The site considered here, on an anti-sigma-B factor antagonist from Pseudomonadota, posed a problem of mixed chemistry. Its helices displayed leucine, valine and methionine close to acidic side chains and a loop arginine, so a binder had to cover nonpolar surface without stranding charged or hydrogen-bonding groups. The binder was a 113-residue nanobody, numbered sequentially along its chain. All structures and binding effects were computed, and only experiments could confirm them.

Target sequence: MDISLHEDGARCAVALAGALDIYAAESLRAALLDALSRHAALDLDLSGVDEIDSAGLQVLMAAKALAGAEGGELTMRGHSPAVLEVLELTRLQGYFGDPVVELGAAAREGN

Starting nanobody: QVQLQESGGGLVQPGGSLRLSCAASGTTLRGKIMGWYRQAPGKERELVASIFTEDFINYAESVEGRFTISRDNVKNTLYLQMNSLKPEDTAMYYCRDVSTRSWGQGTQVTVSS

The predicted pose of the binder on its target:
Amino acid sequence: MDISLHEDGARCAVALAGALDIYAAESLRAALLDALSRHAALDLDLSGVDEIDSAGLQVLMAAKALAGAEGGELTMRGHSPAVLEVLELTRLQGYFGDPVVELGAAAREGN
Amino acid sequence: QVQLQESGGGLVQPGGSLRLSCAASGTTLRGKIMGWYRQAPGKERELVASIFTEDFINYAESVEGRFTISRDNVKNTLYLQMNSLKPEDTAMYYCRDVSTRSWGQGTQVTVSS
């Protein structure tokens, strides 16, 4: 999987290409965490994602939750057919389209 | 090449049970997002059950409580246990590896007296 970053002030565009799977999950997690440490907003371009497994989806979920907990944002765009089907099948469109509501502030600090 | 082979379909009376199997080759099912779909004649293919992780499973409302999706990572096989079968469950059932967007060939389930 190829990860391309384009930084523009407070925002960072992140383009993903290839298989978003267990083999790519750690490098993606590291790249997203690093980008979030330097930018309040990430825009993920998913148009190049041709495969996604549970590990890849979980990295996206964790990154979304982290961005929201820190007062930033992570948005996704250009959803490929592979990503769209997974989100529909898992019923997770609302997770990514709406803020994650956590009960209590301690959950954020307990990262 | 990913290949999915369904088995376990057949003719069964209302109230009966069947277990469908989907054997995978060319891929491992561990960590894959998998689904069972069905298509009755003249109808659109519909999702029956999906598994994201062992703790995150969804069912169509029409089958919840009667069908159970599971996966055996050692045998590299996806299952659909179907209990309390009804005539409206009659369809061709398909296994899908949603992660790779691969389909099986299907297995027929017919529920008829």

In the starting model, the binder's CDR1 lay against target Asp53 and Ser54, CDR2 covered a largely nonpolar patch and the segment from Leu89 to Leu92, and CDR3 reached Glu85 and the loop around Ile52. Each mutant was made from, and compared with, the current lead, initially this starting design. All swaps were in the binder.

The V98M swap in CDR3 reduced predicted binding. Val98 had packed against target Glu85, Val86 and Leu89, whereas the methionine mutant could not be placed with confidence. Methionine is also nonpolar, so its extra length may have been the difficulty.

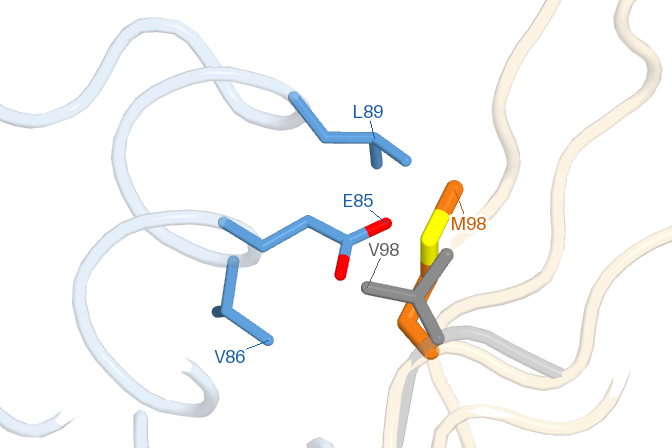
V98M laid onto the earlier pose beside target Glu85, Val86 and Leu89, with the old side chain gray, the new one orange and target residues blue. Each close-up shows one of several predicted models, with close polar atoms joined by dashes; the text goes by what most predictions agree on, which may be fewer bonds.

With N58E in CDR2, computed binding went down. Asn58 had hydrogen-bonded to the backbone of target Thr90 and rested against Arg91; the mutant had no reliable pose. Although glutamate might seem a natural partner for arginine, it cannot donate a hydrogen bond as an amide can, which may have mattered beside the backbone.

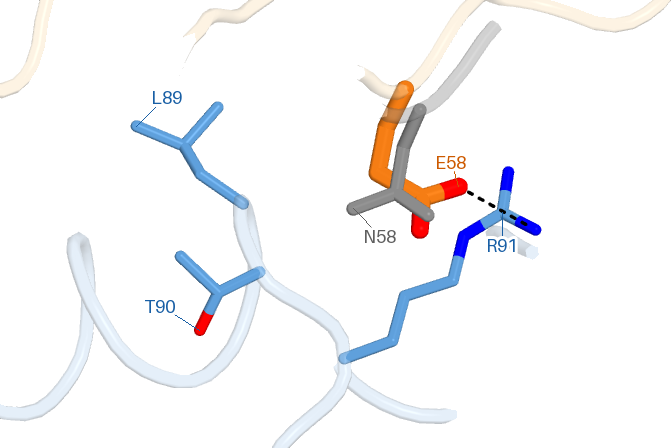
N58E with target Leu89, Thr90 and Arg91.

For F52Y, also in CDR2, the predicted effect was negative. Phe52 had nestled among target Ser54, Leu57, Gln58, Met61, Thr90 and Leu92, and its replacement left the binding mode uncertain. The patch plausibly offered neither room nor a partner for the added hydroxyl.

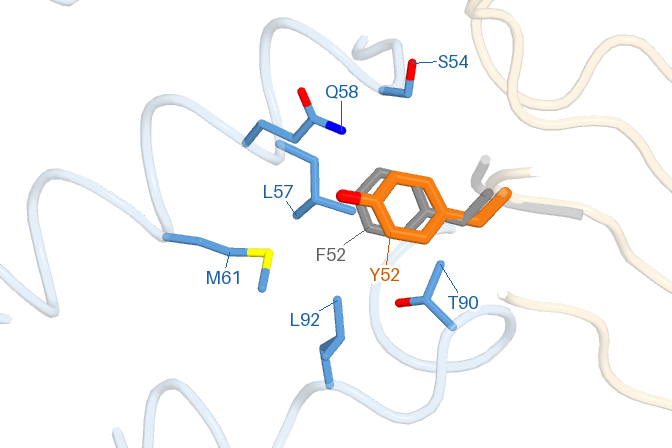
F52Y with target Ser54, Leu57, Gln58, Met61, Thr90 and Leu92.

R101G in CDR3 was predicted to be damaging. Arg101 had formed a salt bridge with target Glu85 and packed on Ala82. Glycine could supply neither interaction and may also have loosened the loop; no dependable complex emerged.

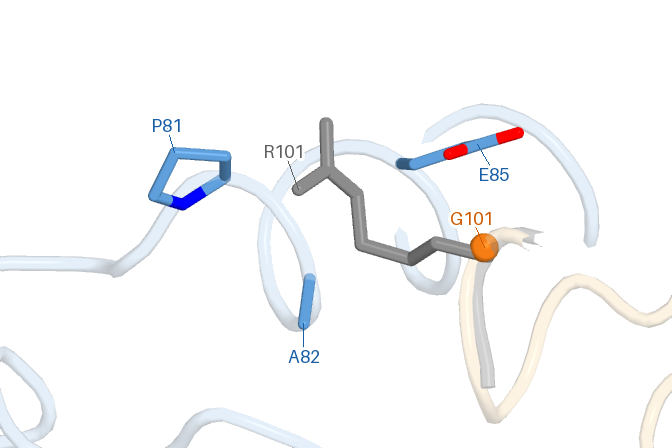
R101G laid onto the earlier pose near target Pro81, Ala82 and Glu85.

The double mutant I33R/V98Y had reduced predicted binding. Ile33 of CDR1 had contacted target Asp53, Ser54 and Val86, and Val98 had shared Val86 with it. The mutant's placement was unresolved. Either a charge or a bulky ring could have disturbed this close packing, and their effects could not be separated.

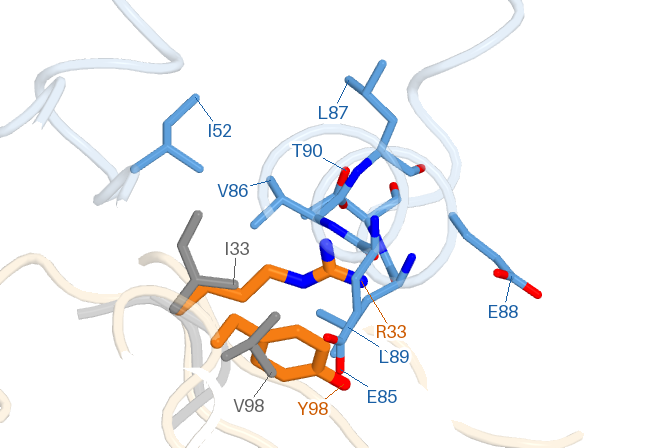
I33R/V98Y laid onto the earlier pose with target Ile52 and the stretch from Glu85 to Thr90.

Computed binding went down for V98A/S99F. Besides shortening Val98, this CDR3 pair replaced Ser99, which had hydrogen-bonded to the backbone of target Ile52 and lain against Asp53. Phenylalanine has no hydroxyl for such a bond, but without a trustworthy pose or separate swaps, this mutant could not show which change was responsible.

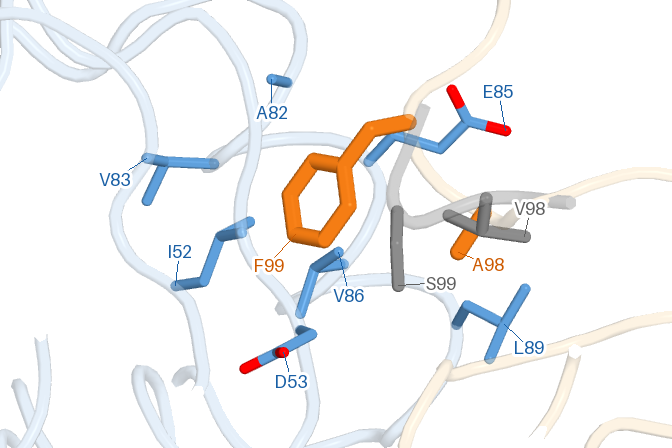
V98A/S99F laid onto the earlier pose, with target residues including Ile52, Asp53, Glu85, Val86 and Leu89.

The predicted effect of I33S/T53F was negative. Serine removed most of the nonpolar bulk of binder Ile33, while phenylalanine enlarged binder Thr53, a CDR2 residue that had only grazed target Ser54 and Gln58. Lost packing, crowding or both might explain why no clear pose was found.

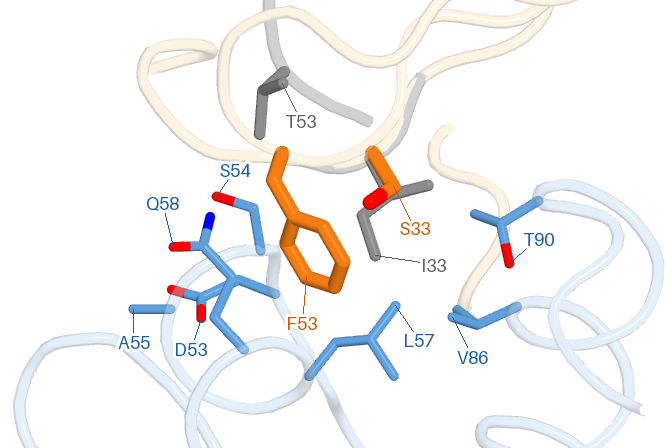
I33S/T53F laid onto the earlier pose, with target residues including Asp53, Ser54, Gln58 and Val86.

Combining I33L/F52Y reduced predicted binding. Both original side chains had touched target Ser54, and the mutant did not settle convincingly on the site. Because Tyr52 had already been unfavorable alone, the result said little about Leu33.

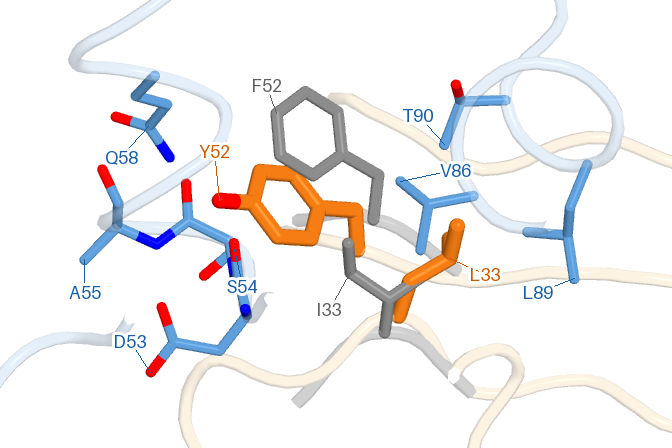
I33L/F52Y laid onto the earlier pose, with target residues including Asp53, Ser54, Gln58, Val86 and Thr90.

T100R in CDR3 was predicted to be damaging. Thr100 had packed against target Glu51, and arginine offered a complementary charge, yet the modelled complex was too uncertain to show any pairing. The contacts gave no clear explanation.

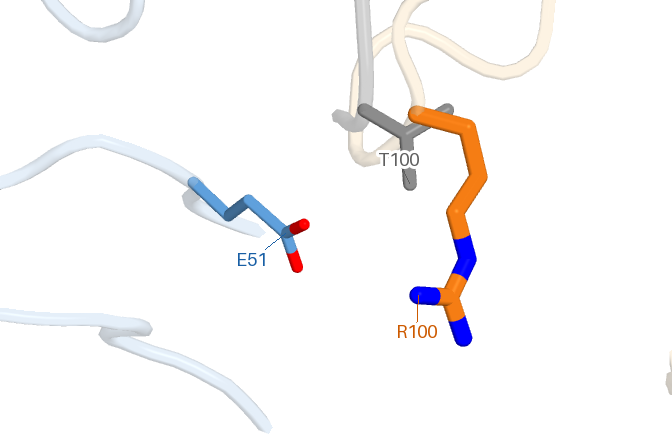
T100R beside target Glu51.

With M34L in CDR1, predicted binding was improved, and this mutant became the current lead. Methionine and leucine alike made only glancing contact with target Leu89, so direct interactions did not explain the gain. An effect on the nanobody's own packing was possible.

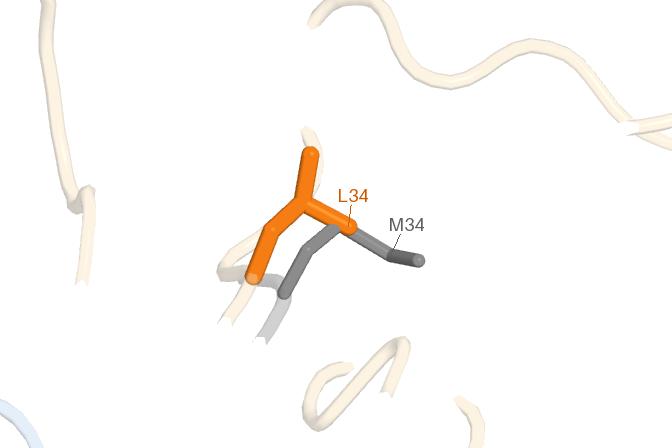
M34L, with no target residue close enough to be drawn.

The R30S/F56N mutant was predicted to be advantageous, and both swaps were carried forward. Position 30 in CDR1 had no persistent target contact before or after. In CDR2, Phe56 had packed on target Thr90 and Leu92; Asn56 gave up Leu92 but stayed against Thr90 and hydrogen-bonded to its backbone. That bond was a plausible source of the gain, although neither swap was tested alone.

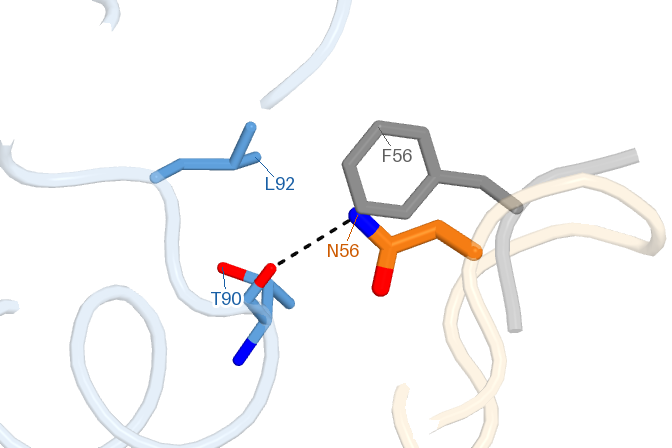
The F56N swap with target Thr90 and Leu92.

For I33F/R96I, computed binding went down sharply. In the current lead, Ile33 packed on target Asp53, Ser54, Leu57 and Val86, while Arg96 of CDR3 formed a salt bridge with Glu85. The mutant, which lacked a credible pose, both enlarged a packing residue and removed a charge, and either could have been costly.

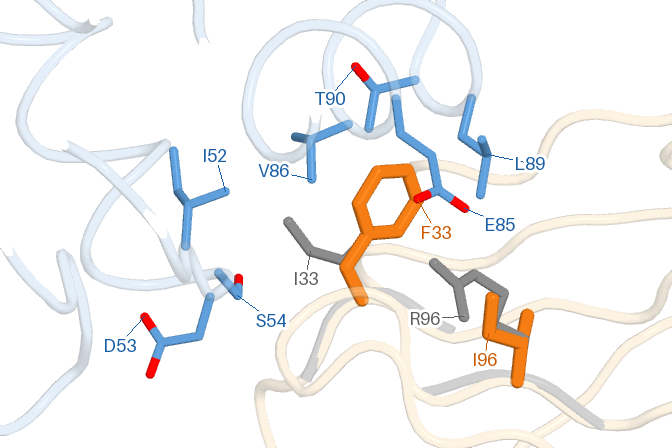
I33F/R96I laid onto the earlier pose, with target residues including Asp53, Ser54, Glu85 and Val86.

R96H alone had a strongly negative predicted effect. His96 still hydrogen-bonded to target Glu85, but the salt bridge was gone, as was the packing of binder Arg101 on target Ala82. Histidine is shorter than arginine and mostly neutral, suggesting that this glutamate called for charge and reach as well as a hydrogen bond.

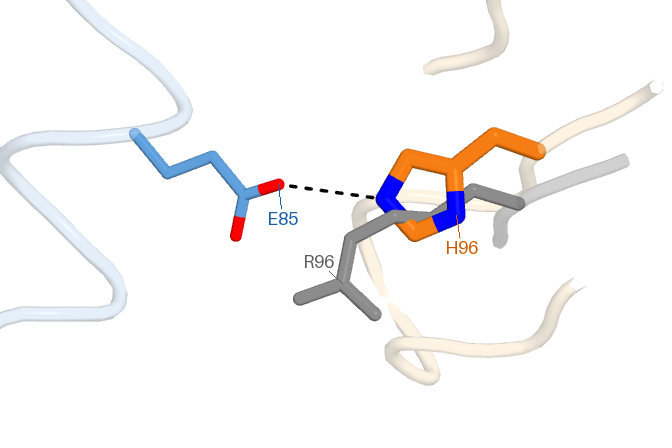
R96H beside target Glu85.

S50W in CDR2 greatly reduced predicted binding. Ser50 had sat against target Leu89 and hydrogen-bonded to its backbone. No well-defined complex was obtained with tryptophan, whose large ring probably could not fit where the chains approached so closely.

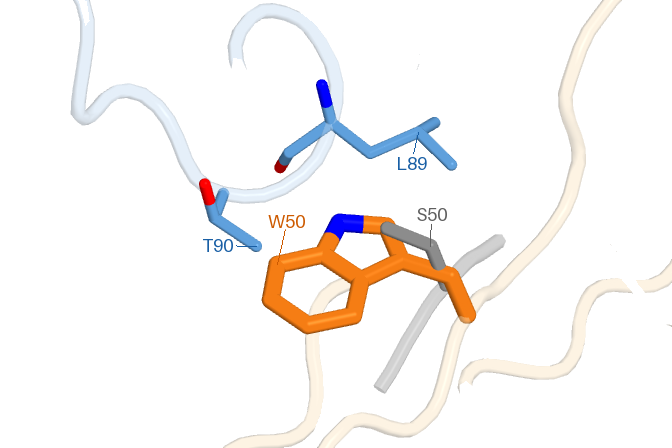
S50W with target Leu89 and Thr90.

Computed binding went down with N56Y. Tyrosine packed on target Leu92 but lost the asparagine's contact and backbone hydrogen bond with Thr90. Elsewhere, binder Tyr37 and Ser99 lost hydrogen bonds to target Glu85 and Ile52, respectively, and Val98 left Leu89. As with the original phenylalanine, a ring against Leu92 seemed less useful than an amide at Thr90.

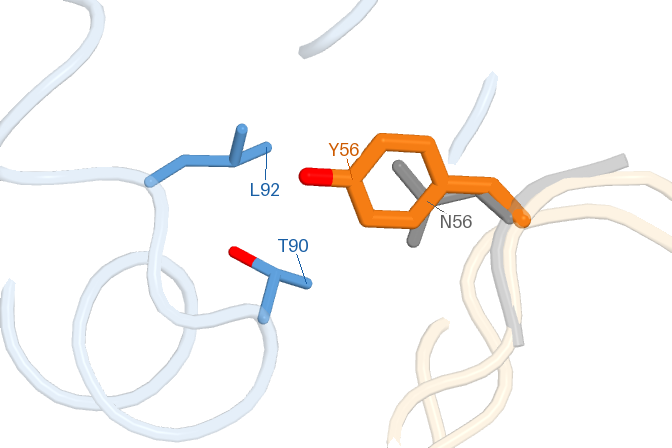
N56Y with target Thr90 and Leu92, the old binder laid onto the new pose.

The K32Y swap in CDR1 was predicted to be severely damaging. Lys32 had merely brushed target Asp53, yet the mutant could not be positioned reliably. So slight a contact did not account for the result, though lost electrostatic attraction or an altered loop shape might have contributed.

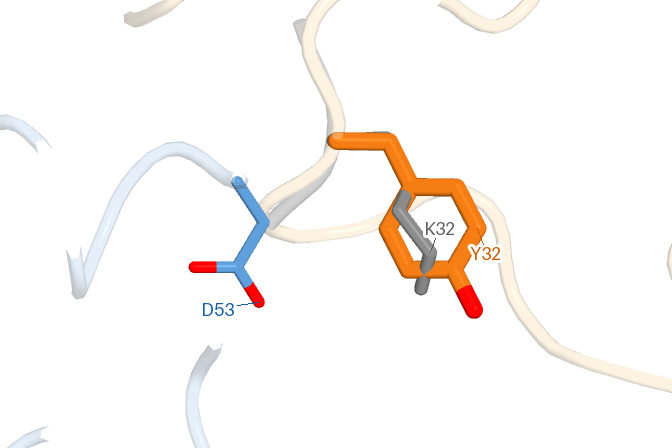
K32Y laid onto the earlier pose beside target Asp53.

For V98A alone, the predicted effect was strongly positive, making this mutant the current lead. Alanine kept the packing on target Glu85 but no longer touched Val86 or Leu89, and framework Tyr37 lost its hydrogen bond to Glu85. These losses did not explain the gain, but relief of crowding would fit the poor showing of the larger methionine. The result also cast suspicion on Phe99 in V98A/S99F, although that mutant had a different parent.

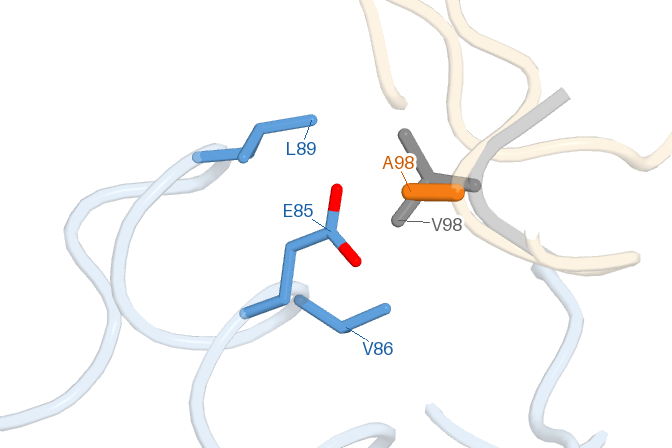
V98A with target Glu85, Val86 and Leu89.

With F52I, predicted binding was markedly reduced. Of the broad target patch covered by Phe52, isoleucine reached only Thr90. Binder Asn56 also lost its packing and hydrogen bond there, and a backbone hydrogen bond gained between binder Gly31 and target Ser54 did not compensate. Taken with F52Y, this suggested that the patch suited a full aromatic ring without a polar tip.

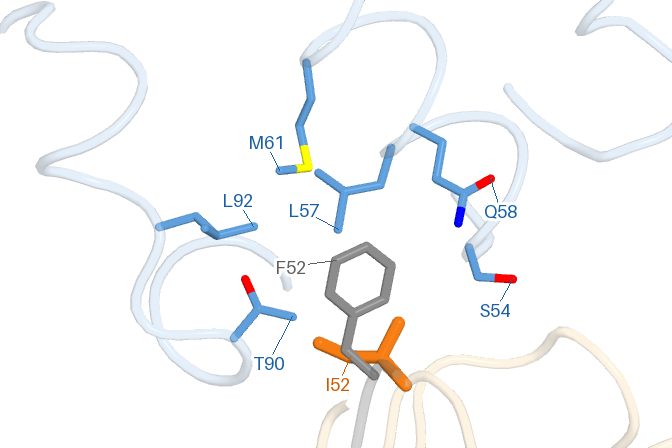
F52I with target Ser54, Leu57, Gln58, Met61, Thr90 and Leu92.

I33L on its own sent computed binding down steeply. Leucine touched the same target residues as isoleucine, namely Asp53, Ser54, Leu57 and Val86. However, binder Asn56 no longer packed on target Thr90, and Asn58 lost the hydrogen bond it made in the current lead to the Leu89 backbone. Moving the side-chain branch may have shifted how the neighboring CDR2 was seated.

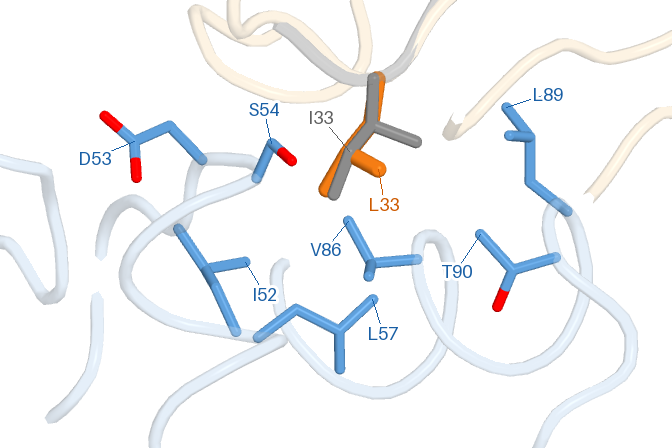
I33L with target residues including Asp53, Ser54, Leu57, Val86, Leu89 and Thr90.

The best design overall was therefore R30S/M34L/F56N/V98A. Its predicted binding was greatly improved over the start, and its interface was modelled with confidence.

Final nanobody: QVQLQESGGGLVQPGGSLRLSCAASGTTLSGKILGWYRQAPGKERELVASIFTEDNINYAESVEGRFTISRDNVKNTLYLQMNSLKPEDTAMYYCRDASTRSWGQGTQVTVSS

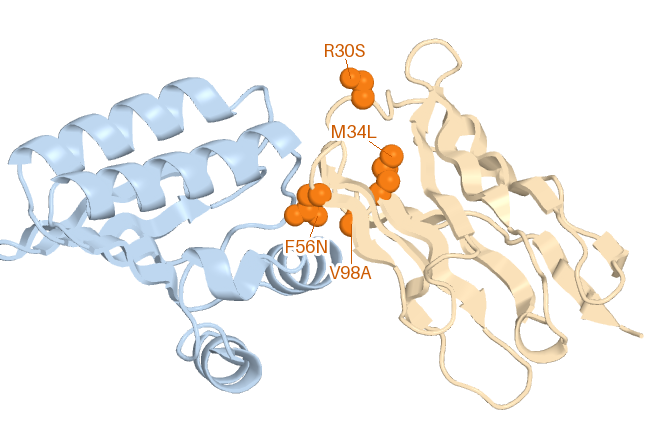
The whole final complex, with the target pale blue, the binder pale orange and side chains that differ from the start shown as orange spheres.

Against this target, the predictions favored a precisely shaped nonpolar center: binder Phe52 on the patch around target Leu57, Met61 and Leu92, and the β-branched Ile33 between target Ser54 and Val86. Around it they favored compact polar side chains that bonded to the target backbone, with Ser50 and Asn58 at Leu89, Asn56 at Thr90 and Ser99 at Ile52. Binder Gly31 and Tyr59 added main-chain hydrogen bonds to target Ser54 and Arg91, and framework Leu47 covered Leu89. Target Glu85 was best met by the positive charge of Arg96, with a small alanine at position 98 and Arg101 retained nearby against target Pro81 and Ala82. Leucine was preferred to methionine at binder position 34, for reasons the contacts did not reveal.

The predictions disfavored added bulk at binder positions 50 and 98, aromatic rings at 32 and 56, an acid at 58, arginine at 100 and the loss of either CDR3 arginine. They also argued against seemingly conservative swaps at 33 and 52, where shape appeared to matter as much as hydrophobicity.